# Mutation trials on a minibinder against GreA

The target was transcription elongation factor GreA from Bacillota.

Target sequence: MAEKRSMLTEEGLKKLEKQLENLKSVRRIEVAQRIKQAIDFGDISENSEYDDAKNEQAFIEGEILRLEKILRESDVIDTKSDGSGVVRLGNTVIIRDMEFEEDEKYTLVGSAEADVTDGKISNESPVGAAIMGHKAGDLVSIKVPAGVVKYKIIEVK

Starting binder sequence: SEKKREARRELARISREIRALKKRDDITPAERRDIFRVIRKRLLQLPLPISEVMEAFELLAEFREQQ

Structure prediction before any mutation:
Amino acid sequence: MAEKRSMLTEEGLKKLEKQLENLKSVRRIEVAQRIKQAIDFGDISENSEYDDAKNEQAFIEGEILRLEKILRESDVIDTKSDGSGVVRLGNTVIIRDMEFEEDEKYTLVGSAEADVTDGKISNESPVGAAIMGHKAGDLVSIKVPAGVVKYKIIEVK
Amino acid sequence: SEKKREARRELARISREIRALKKRDDITPAERRDIFRVIRKRLLQLPLPISEVMEAFELLAEFREQQ
Repeated sequence: MAEKRSMLTEEGLKKLEKQLENLKSVRRIEVAQRIKQAIDFGDISENSEYDDAKNEQAFIEGEILRLEKILRESDVIDTKSDGSGVVRLGNTVIIRDMEFEEDEKYTLVGSAEADVTDGKISNESPVGAAIMGHKAGDLVSIKVPAGVVKYKIIEVK
Repeated sequence: SEKKREARRELARISREIRALKKRDDITPAERRDIFRVIRKRLLQLPLPISEVMEAFELLAEFREQQ
């Protein structure tokens, strides 16, 4: 009933579009050629090249449908700051852990794009949720057992 | 959602790590501070609401209070 829309960065959108184009213009055509060749050479019994190619075709068509659905149902977020200094989805932020005096740089994304190794944190994570809507200079607190984690927002890009 | 399922698996791994660390008797105060910092950062970055990570935070707080 309710549709949950994917939140994509411009980079994420381009990546998915490139994957979809490759499936449609390369992979789909290649597998059709594999099927034709298997028929022409008579390799069509059980566990044949024909069978393998038909399975790959089904996978390719399923992936095309999946990606088309994602692209149709996604919203593109702007990763560029609007100059307000307010943290929004798509912004890159520098925050300071006030206990350890450590600066951390993150890009705030939707959960589908979250990748800690690339510095991309989800707006649904504790730190992401806490900094959303705040601005540079703000001190943000996260209540945890036995204490409070404090971050200062140093910069919003 | 596959990202949340992965996050819950990571949460389980972190919890197991904390429990194992709580059983050690050779962790120095400096190591304890560094371990606490790293694990707290991992928990705060999980794409899960804080309510889902509270139990792991409790384990981590208990670890911190050991000597």

All structures and outcomes here were computed rather than measured, so every effect on binding is a prediction.

## Trial 1: F36D, R40P, L43Q

With F36D, R40P and L43Q, the binder was inferior by the score to the starting design, which remained the working design. In helix 2, Phe36 and Arg40 had rested against target Phe100, and Arg40 had formed salt bridges with target Asp97 and Glu99. The variant could not be placed reliably. Proline may have distorted the helix, and aspartate probably suited this aromatic, acidic patch poorly.

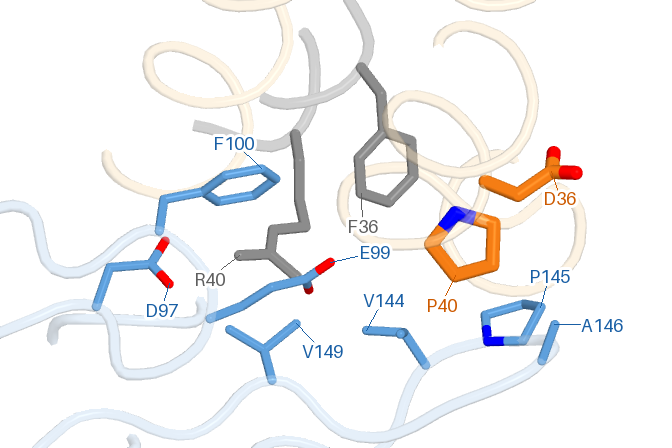
R40P and F36D laid onto the earlier pose near target Asp97, Glu99 and Phe100, with old side chains gray, new ones orange and target residues blue. Each close-up shows one of several predicted models, with close polar atoms joined by dashes; some don't hold up in repeat predictions, and the text doesn't count them.

## Trial 2: R40Y, Q45L

R40Y and Q45L, both in helix 2, made a variant far superior by the score, and it became the working design. Tyr40 traded arginine's salt bridges for a hydrogen bond to target Asp97, still touching Phe100 and Val149. Leu45 gave up glutamine's hydrogen bond to target Tyr106 but extended its packing from Tyr106 and Val116 to Ile121 and Val127. Binder Lys41 also gained salt bridges to target Glu102 and Glu104. Better filling of a hydrophobic pocket was a plausible cause, though neither mutation was tested alone.

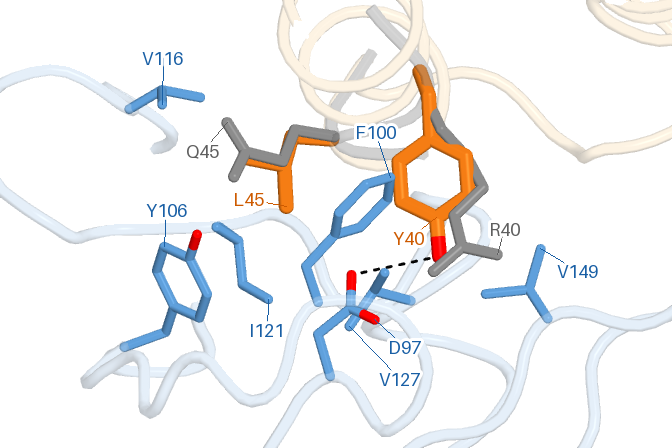
Q45L and R40Y with target Asp97, Phe100, Tyr106, Val116, Ile121 and Val127.

## Trial 3: K4R, Y40R, L48V

The combination of K4R, Y40R and L48V proved far inferior by the score. Arg40 recovered the salt bridges to target Asp97 and Glu99 in place of tyrosine's hydrogen bond. In helix 1, Arg4 paired with target Glu124 as lysine had, while loop residue 48 stayed at the fringe of the interface. These contacts did not explain so large a drop.

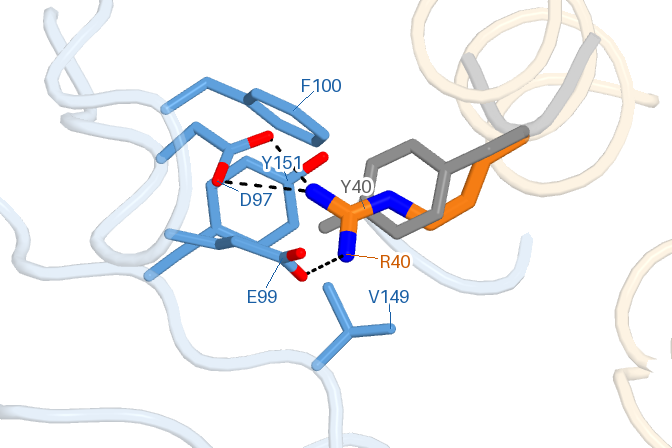
Y40R beside target Asp97, Glu99, Phe100 and Val149.

## Trial 4: F36Y, Y40R, L45Q

F36Y, Y40R and L45Q left the binder far inferior to the working design by the score. Tyr36 lay against target Phe100 much as phenylalanine had, and the other mutations undid trial 2. Gln45 regained its hydrogen bond to target Tyr106 but no longer reached Ile121 or Val127, and binder Leu44 also parted from Val127. The lost hydrophobic packing may have contributed.

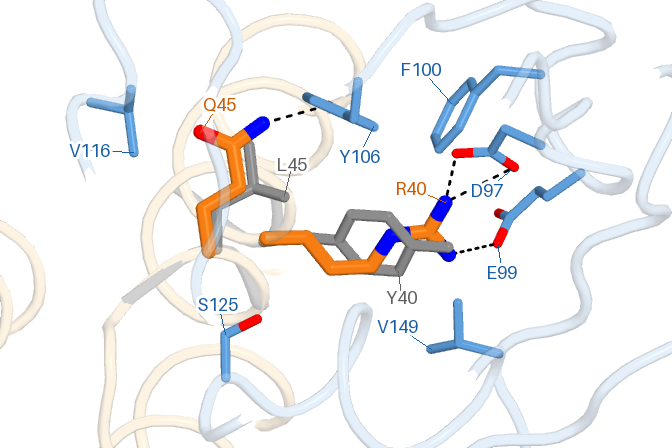
Y40R and L45Q with target Asp97, Glu99, Tyr106 and Val116.

## Trial 5: L46S, E58A

L46S with E58A was about level by the score, and neither was kept. Loop residue 46 only grazed target Ser125 and Pro126, whether leucine or serine, and Ala58 in helix 3 retained glutamate's contact with target Pro145. Despite shifts elsewhere, including loss of binder Lys41's salt bridge to target Glu102, both positions appeared tolerant.

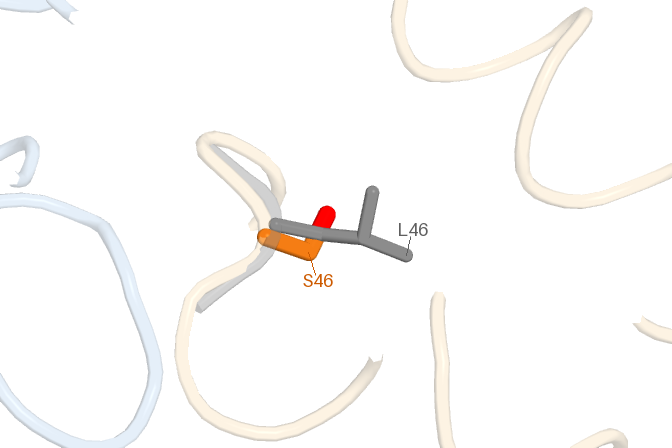
L46S, with no target residue near enough to be drawn.

## Trial 6: R37Y, V53L, F57Y

By the score, the variant carrying R37Y, V53L and F57Y was far inferior. Tyr37 in helix 2 stayed against target Phe100 but offered Glu102 a hydrogen bond instead of a salt bridge, and binder Lys41 lost its own bridge to that glutamate. In helix 3, Leu53 settled onto target Pro126, and Tyr57 kept the contacts with Val144 and Pro145. Weaker charge pairing may have outweighed the added packing.

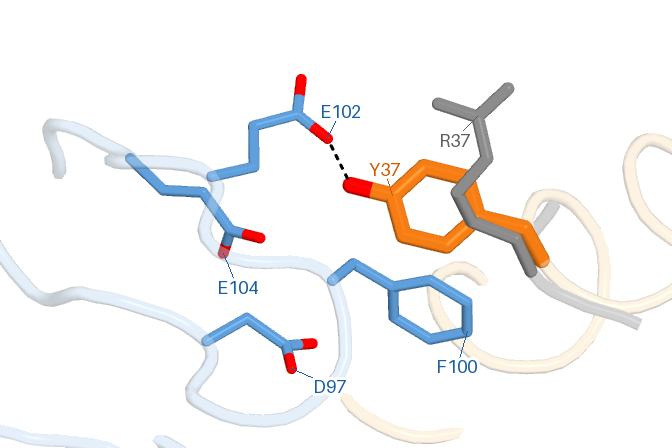
R37Y near target Asp97, Phe100, Glu102 and Glu104.

## Trial 7: R33G, K41E, F57L

Together, R33G, K41E and F57L were far inferior by the score. Lys41 had formed salt bridges with target Asp97, Glu102 and Glu104, whereas Glu41 put a negative charge beside Asp97 and Glu104. Gly33 lost arginine's contact with target Phe100, while Leu57 still met Val144 and Pro145. Repulsion was a likely cause, perhaps compounded by glycine loosening helix 2.

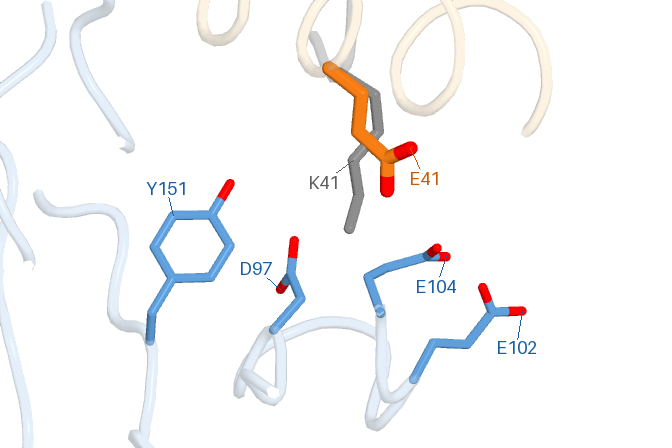
K41E with target Asp97, Glu102, Glu104 and Tyr151.

## Trial 8: K41Y, A61L

Introducing K41Y and A61L gave a design far inferior by the score. Tyr41 hydrogen-bonded to target Asp97 and touched Phe100, but lysine's salt bridges were gone. Leu61 in helix 3 reached target Ala146, while binder Leu44 shifted from target Val127 and Tyr151 to Pro126. A neutral ring seemed a poor substitute for a positive charge facing the acidic cluster.

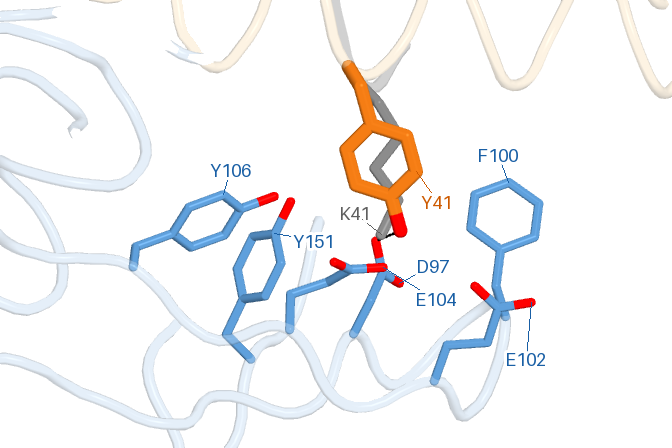
K41Y among target Asp97, Phe100, Glu102 and Glu104.

## Trial 9: L46T, I50L

L46T and I50L left the score essentially unchanged, so the working design stood. Thr46 remained peripheral, and Leu50 in helix 3 sat against target Pro126 as isoleucine had. Such similar contacts were consistent with the even result.

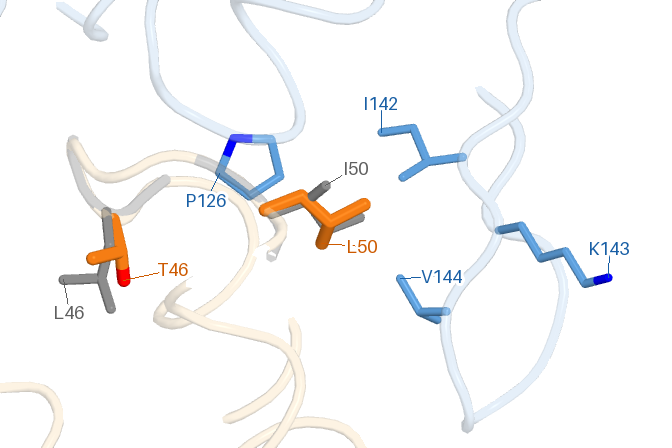
I50L and L46T with target Pro126, Ile142, Lys143 and Val144.

## Trial 10: L44A, L46E, R64P

The binder bearing L44A, L46E and R64P came out far inferior by the score. Ala44 in helix 2 preserved the backbone hydrogen bond to target Val127 but lost leucine's packing against Val127 and Tyr151. Pro64 removed a salt bridge to target Glu99 and may have disturbed helix 3, while Glu46 made little contact. Binder Phe36 and Tyr40 also came away from target Phe100, so several losses could have added up.

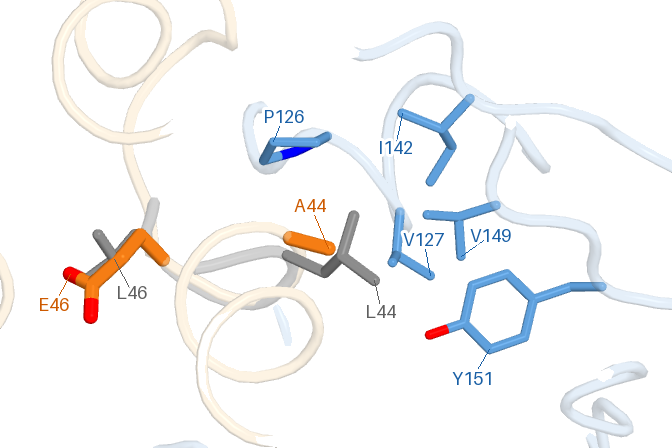
L44A and L46E with target Pro126, Val127, Ile142 and Tyr151.

## Trial 11: L45D, L48F, R64K

L45D, L48F and R64K yielded a variant far inferior by the score. No dependable binding pose emerged, leaving its contacts unknown. Leu45 had nestled among target Tyr106, Val116, Ile121 and Val127, where burying a charged aspartate would be expected to be costly. Effects of the bulkier Phe48, or of replacing the arginine paired with target Glu99, could not be excluded.

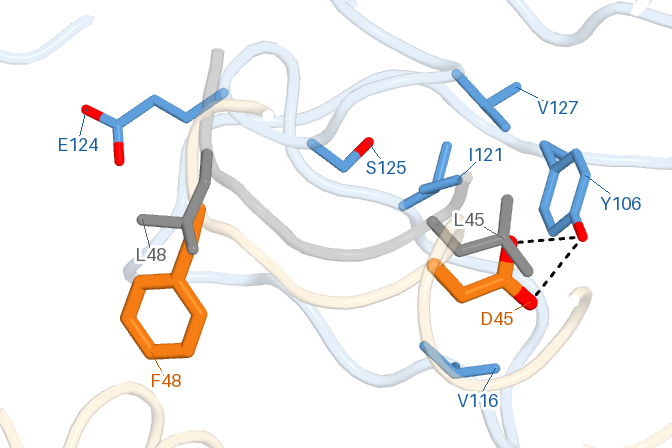
L45D and L48F with target Tyr106, Val116, Ile121, Glu124 and Val127.

## Trial 12: K41F, L45H

Pairing K41F with L45H was far inferior by the score. Phe41 lay against target Tyr106 and Val116, without lysine's salt bridges to the acidic cluster. His45 hydrogen-bonded to target Tyr106 and retained much of leucine's packing, but not that with Val127. Both the missing charge and the more polar pocket residue may have mattered.

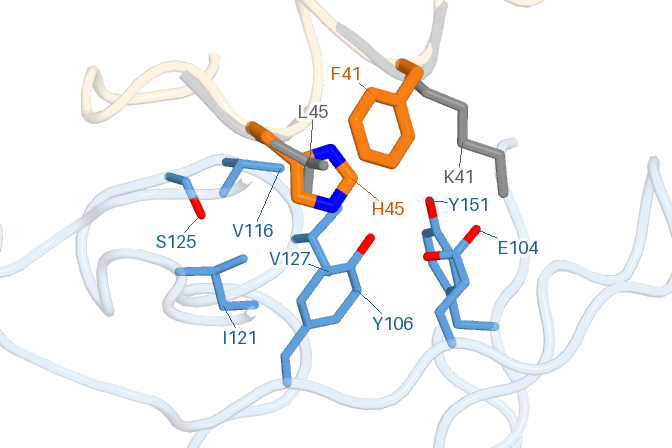
L45H and K41F near target Glu104, Tyr106, Val116, Ile121 and Val127.

## Trial 13: E2R, F36Y, I50L

E2R, F36Y and I50L were superior by the score, and all entered the working design. Leu50 now touched target Ile142 as well as Pro126. Binder Leu44 also gained Ile142, and binder Ala61 met target Pro145. Tyr36 stayed on target Phe100, while Arg2 in helix 1 had no persistent partner. Broader hydrophobic packing may have helped, but I50L had brought no gain in trial 9 and could not be credited alone.

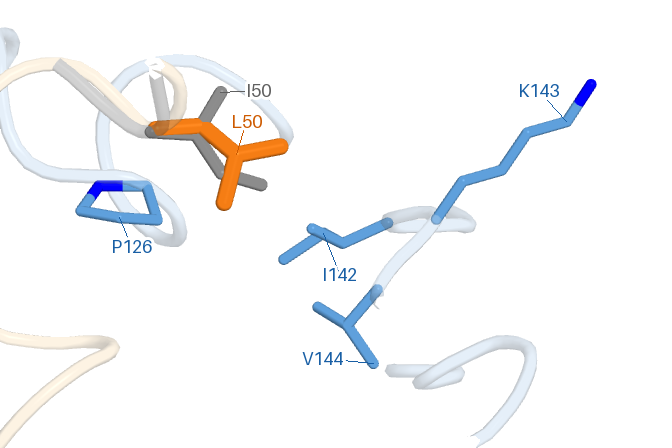
I50L beside target Pro126, Ile142, Lys143 and Val144.

## Trial 14: K4R, R37E

Against the new working design, K4R with R37E was far inferior by the score. Glu37 still touched target Phe100, but arginine's salt bridge to Glu102 gave way to a close approach of like charges. Arg4 maintained the pairing with target Glu124. Repulsion was the simplest reading, although K4R had also been part of the large drop in trial 3.

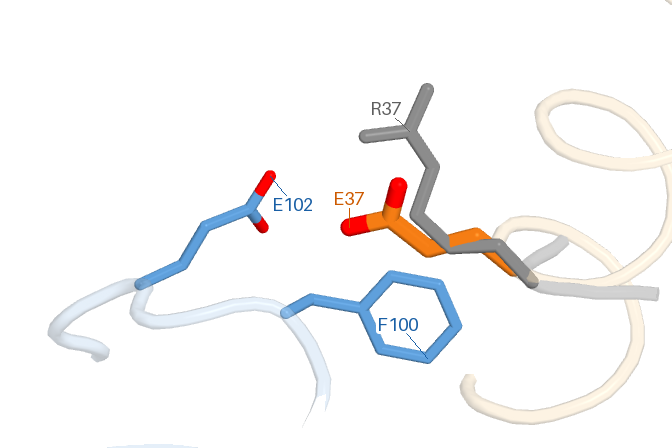
R37E with target Phe100 and Glu102.

## Trial 15: R33T, L46K, L50F

After R33T, L46K and L50F, the design was far inferior by the score. Phe50 lost leucine's contacts with target Pro126 and Ile142, Thr33 scarcely reached target Phe100, and Lys46 stayed marginal. Binder Lys3 also lost its packing against target Ser111 and Ala112. The ring may have fitted poorly where leucine had sat, with the shortening of residue 33 adding to the cost.

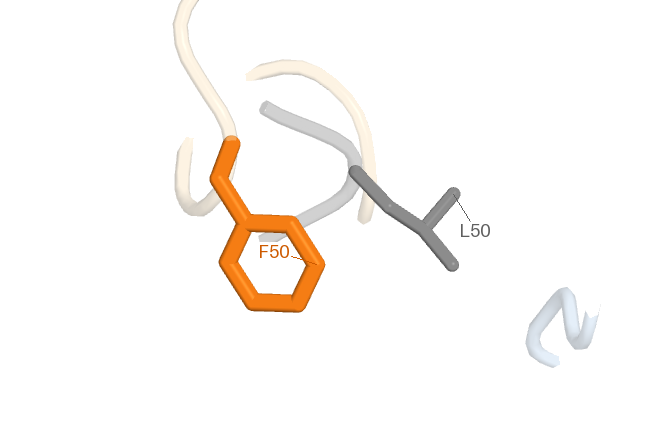
L50F with the old binder laid onto the new pose and no target residue near enough to be drawn.

## Trial 16: L50R, M54I, E58D

The helix 3 mutations L50R, M54I and E58D were inferior by the score. Arg50 kept contact with target Ile142 and hydrogen-bonded to the Lys143 backbone, but left Pro126. Ile54 and Asp58 still touched target Pro145, whereas binder Phe57 no longer did. Binder Tyr40 also lost its hydrogen bond to target Asp97. The new polar contact apparently did not repay these scattered losses.

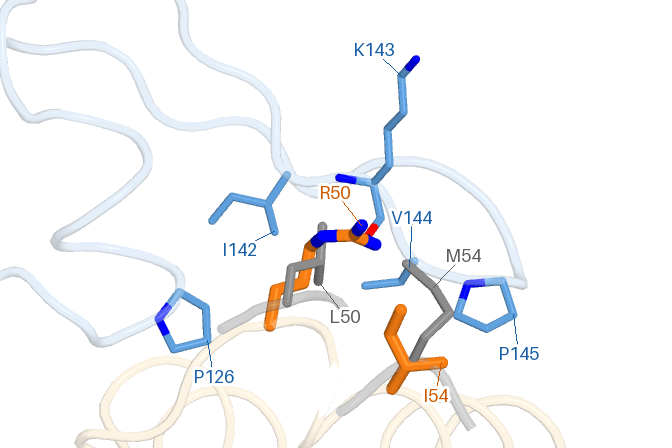
L50R and M54I with target Pro126, Ile142, Lys143 and Pro145.

## Trial 17: Y40R, K41R, P47G

With Y40R, K41R and P47G, the variant was superior by the score and became the working design. Arg40 restored salt bridges to target Asp97 and Glu99, and Arg41 kept those to Glu102 and Glu104. Gly47 in the loop hardly met the target, while binder Tyr36 gained contact with target Ala146. Since Y40R had also appeared in far inferior variants, its value probably depended on its neighbors. Arginine at 41 or a more flexible loop may have helped, but neither was isolated.

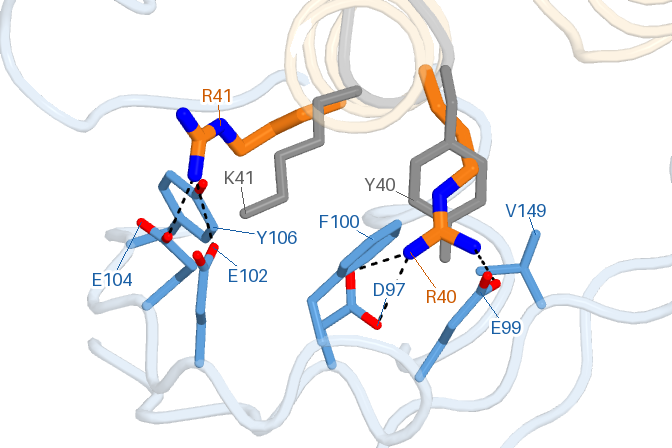
Y40R and K41R with target Asp97, Glu99, Phe100, Glu102 and Glu104.

## The final design: E2R, F36Y, K41R, Q45L, P47G, I50L

The design from trial 17 was the best overall, far superior to the start by the score, and its interface was predicted with confidence. Position 40 had returned to its original arginine. In the final model, binder Arg2 formed a salt bridge with target Glu63, though it also lay against the like-charged Arg66.

Final binder sequence: SRKKREARRELARISREIRALKKRDDITPAERRDIYRVIRRRLLLLGLPLSEVMEAFELLAEFREQQ

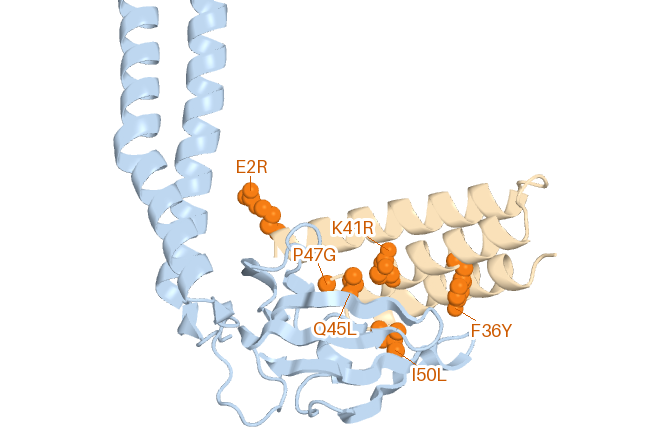
The whole final complex, with the target pale blue, the binder pale orange and side chains that differ from the start as orange spheres.

## What the predictions favored against GreA

Mutations always came in groups, so these preferences were inferred. The predictions favored a positively charged face on binder helix 2 opposite target Asp97, Glu99, Glu102 and Glu104: arginine at 37, lysine or arginine at 41, and arginine or tyrosine at 40, depending on context. Binder Arg33 and an aromatic residue at 36 helped cover target Phe100.

They also favored leucines on the neighboring hydrophobic surface. Binder Leu45 filled the pocket of target Tyr106, Val116, Ile121 and Val127. Leu44 met target Val127, Ile142 and Tyr151 while making a backbone hydrogen bond to Val127, and Leu50 covered target Pro126 and Ile142. Around this core, binder Met54 and Phe57 lay against target Pro145, and binder Lys4 and Arg64 paired with target Glu124 and Glu99, respectively. Small replacements at binder positions 46 and 58 could be tolerated.

The predictions disfavored variants with acidic or aromatic residues at 37 or 41, polar or charged residues at 45, shortened side chains at 33 or 44, phenylalanine or arginine at 50, or proline within the contacting helices.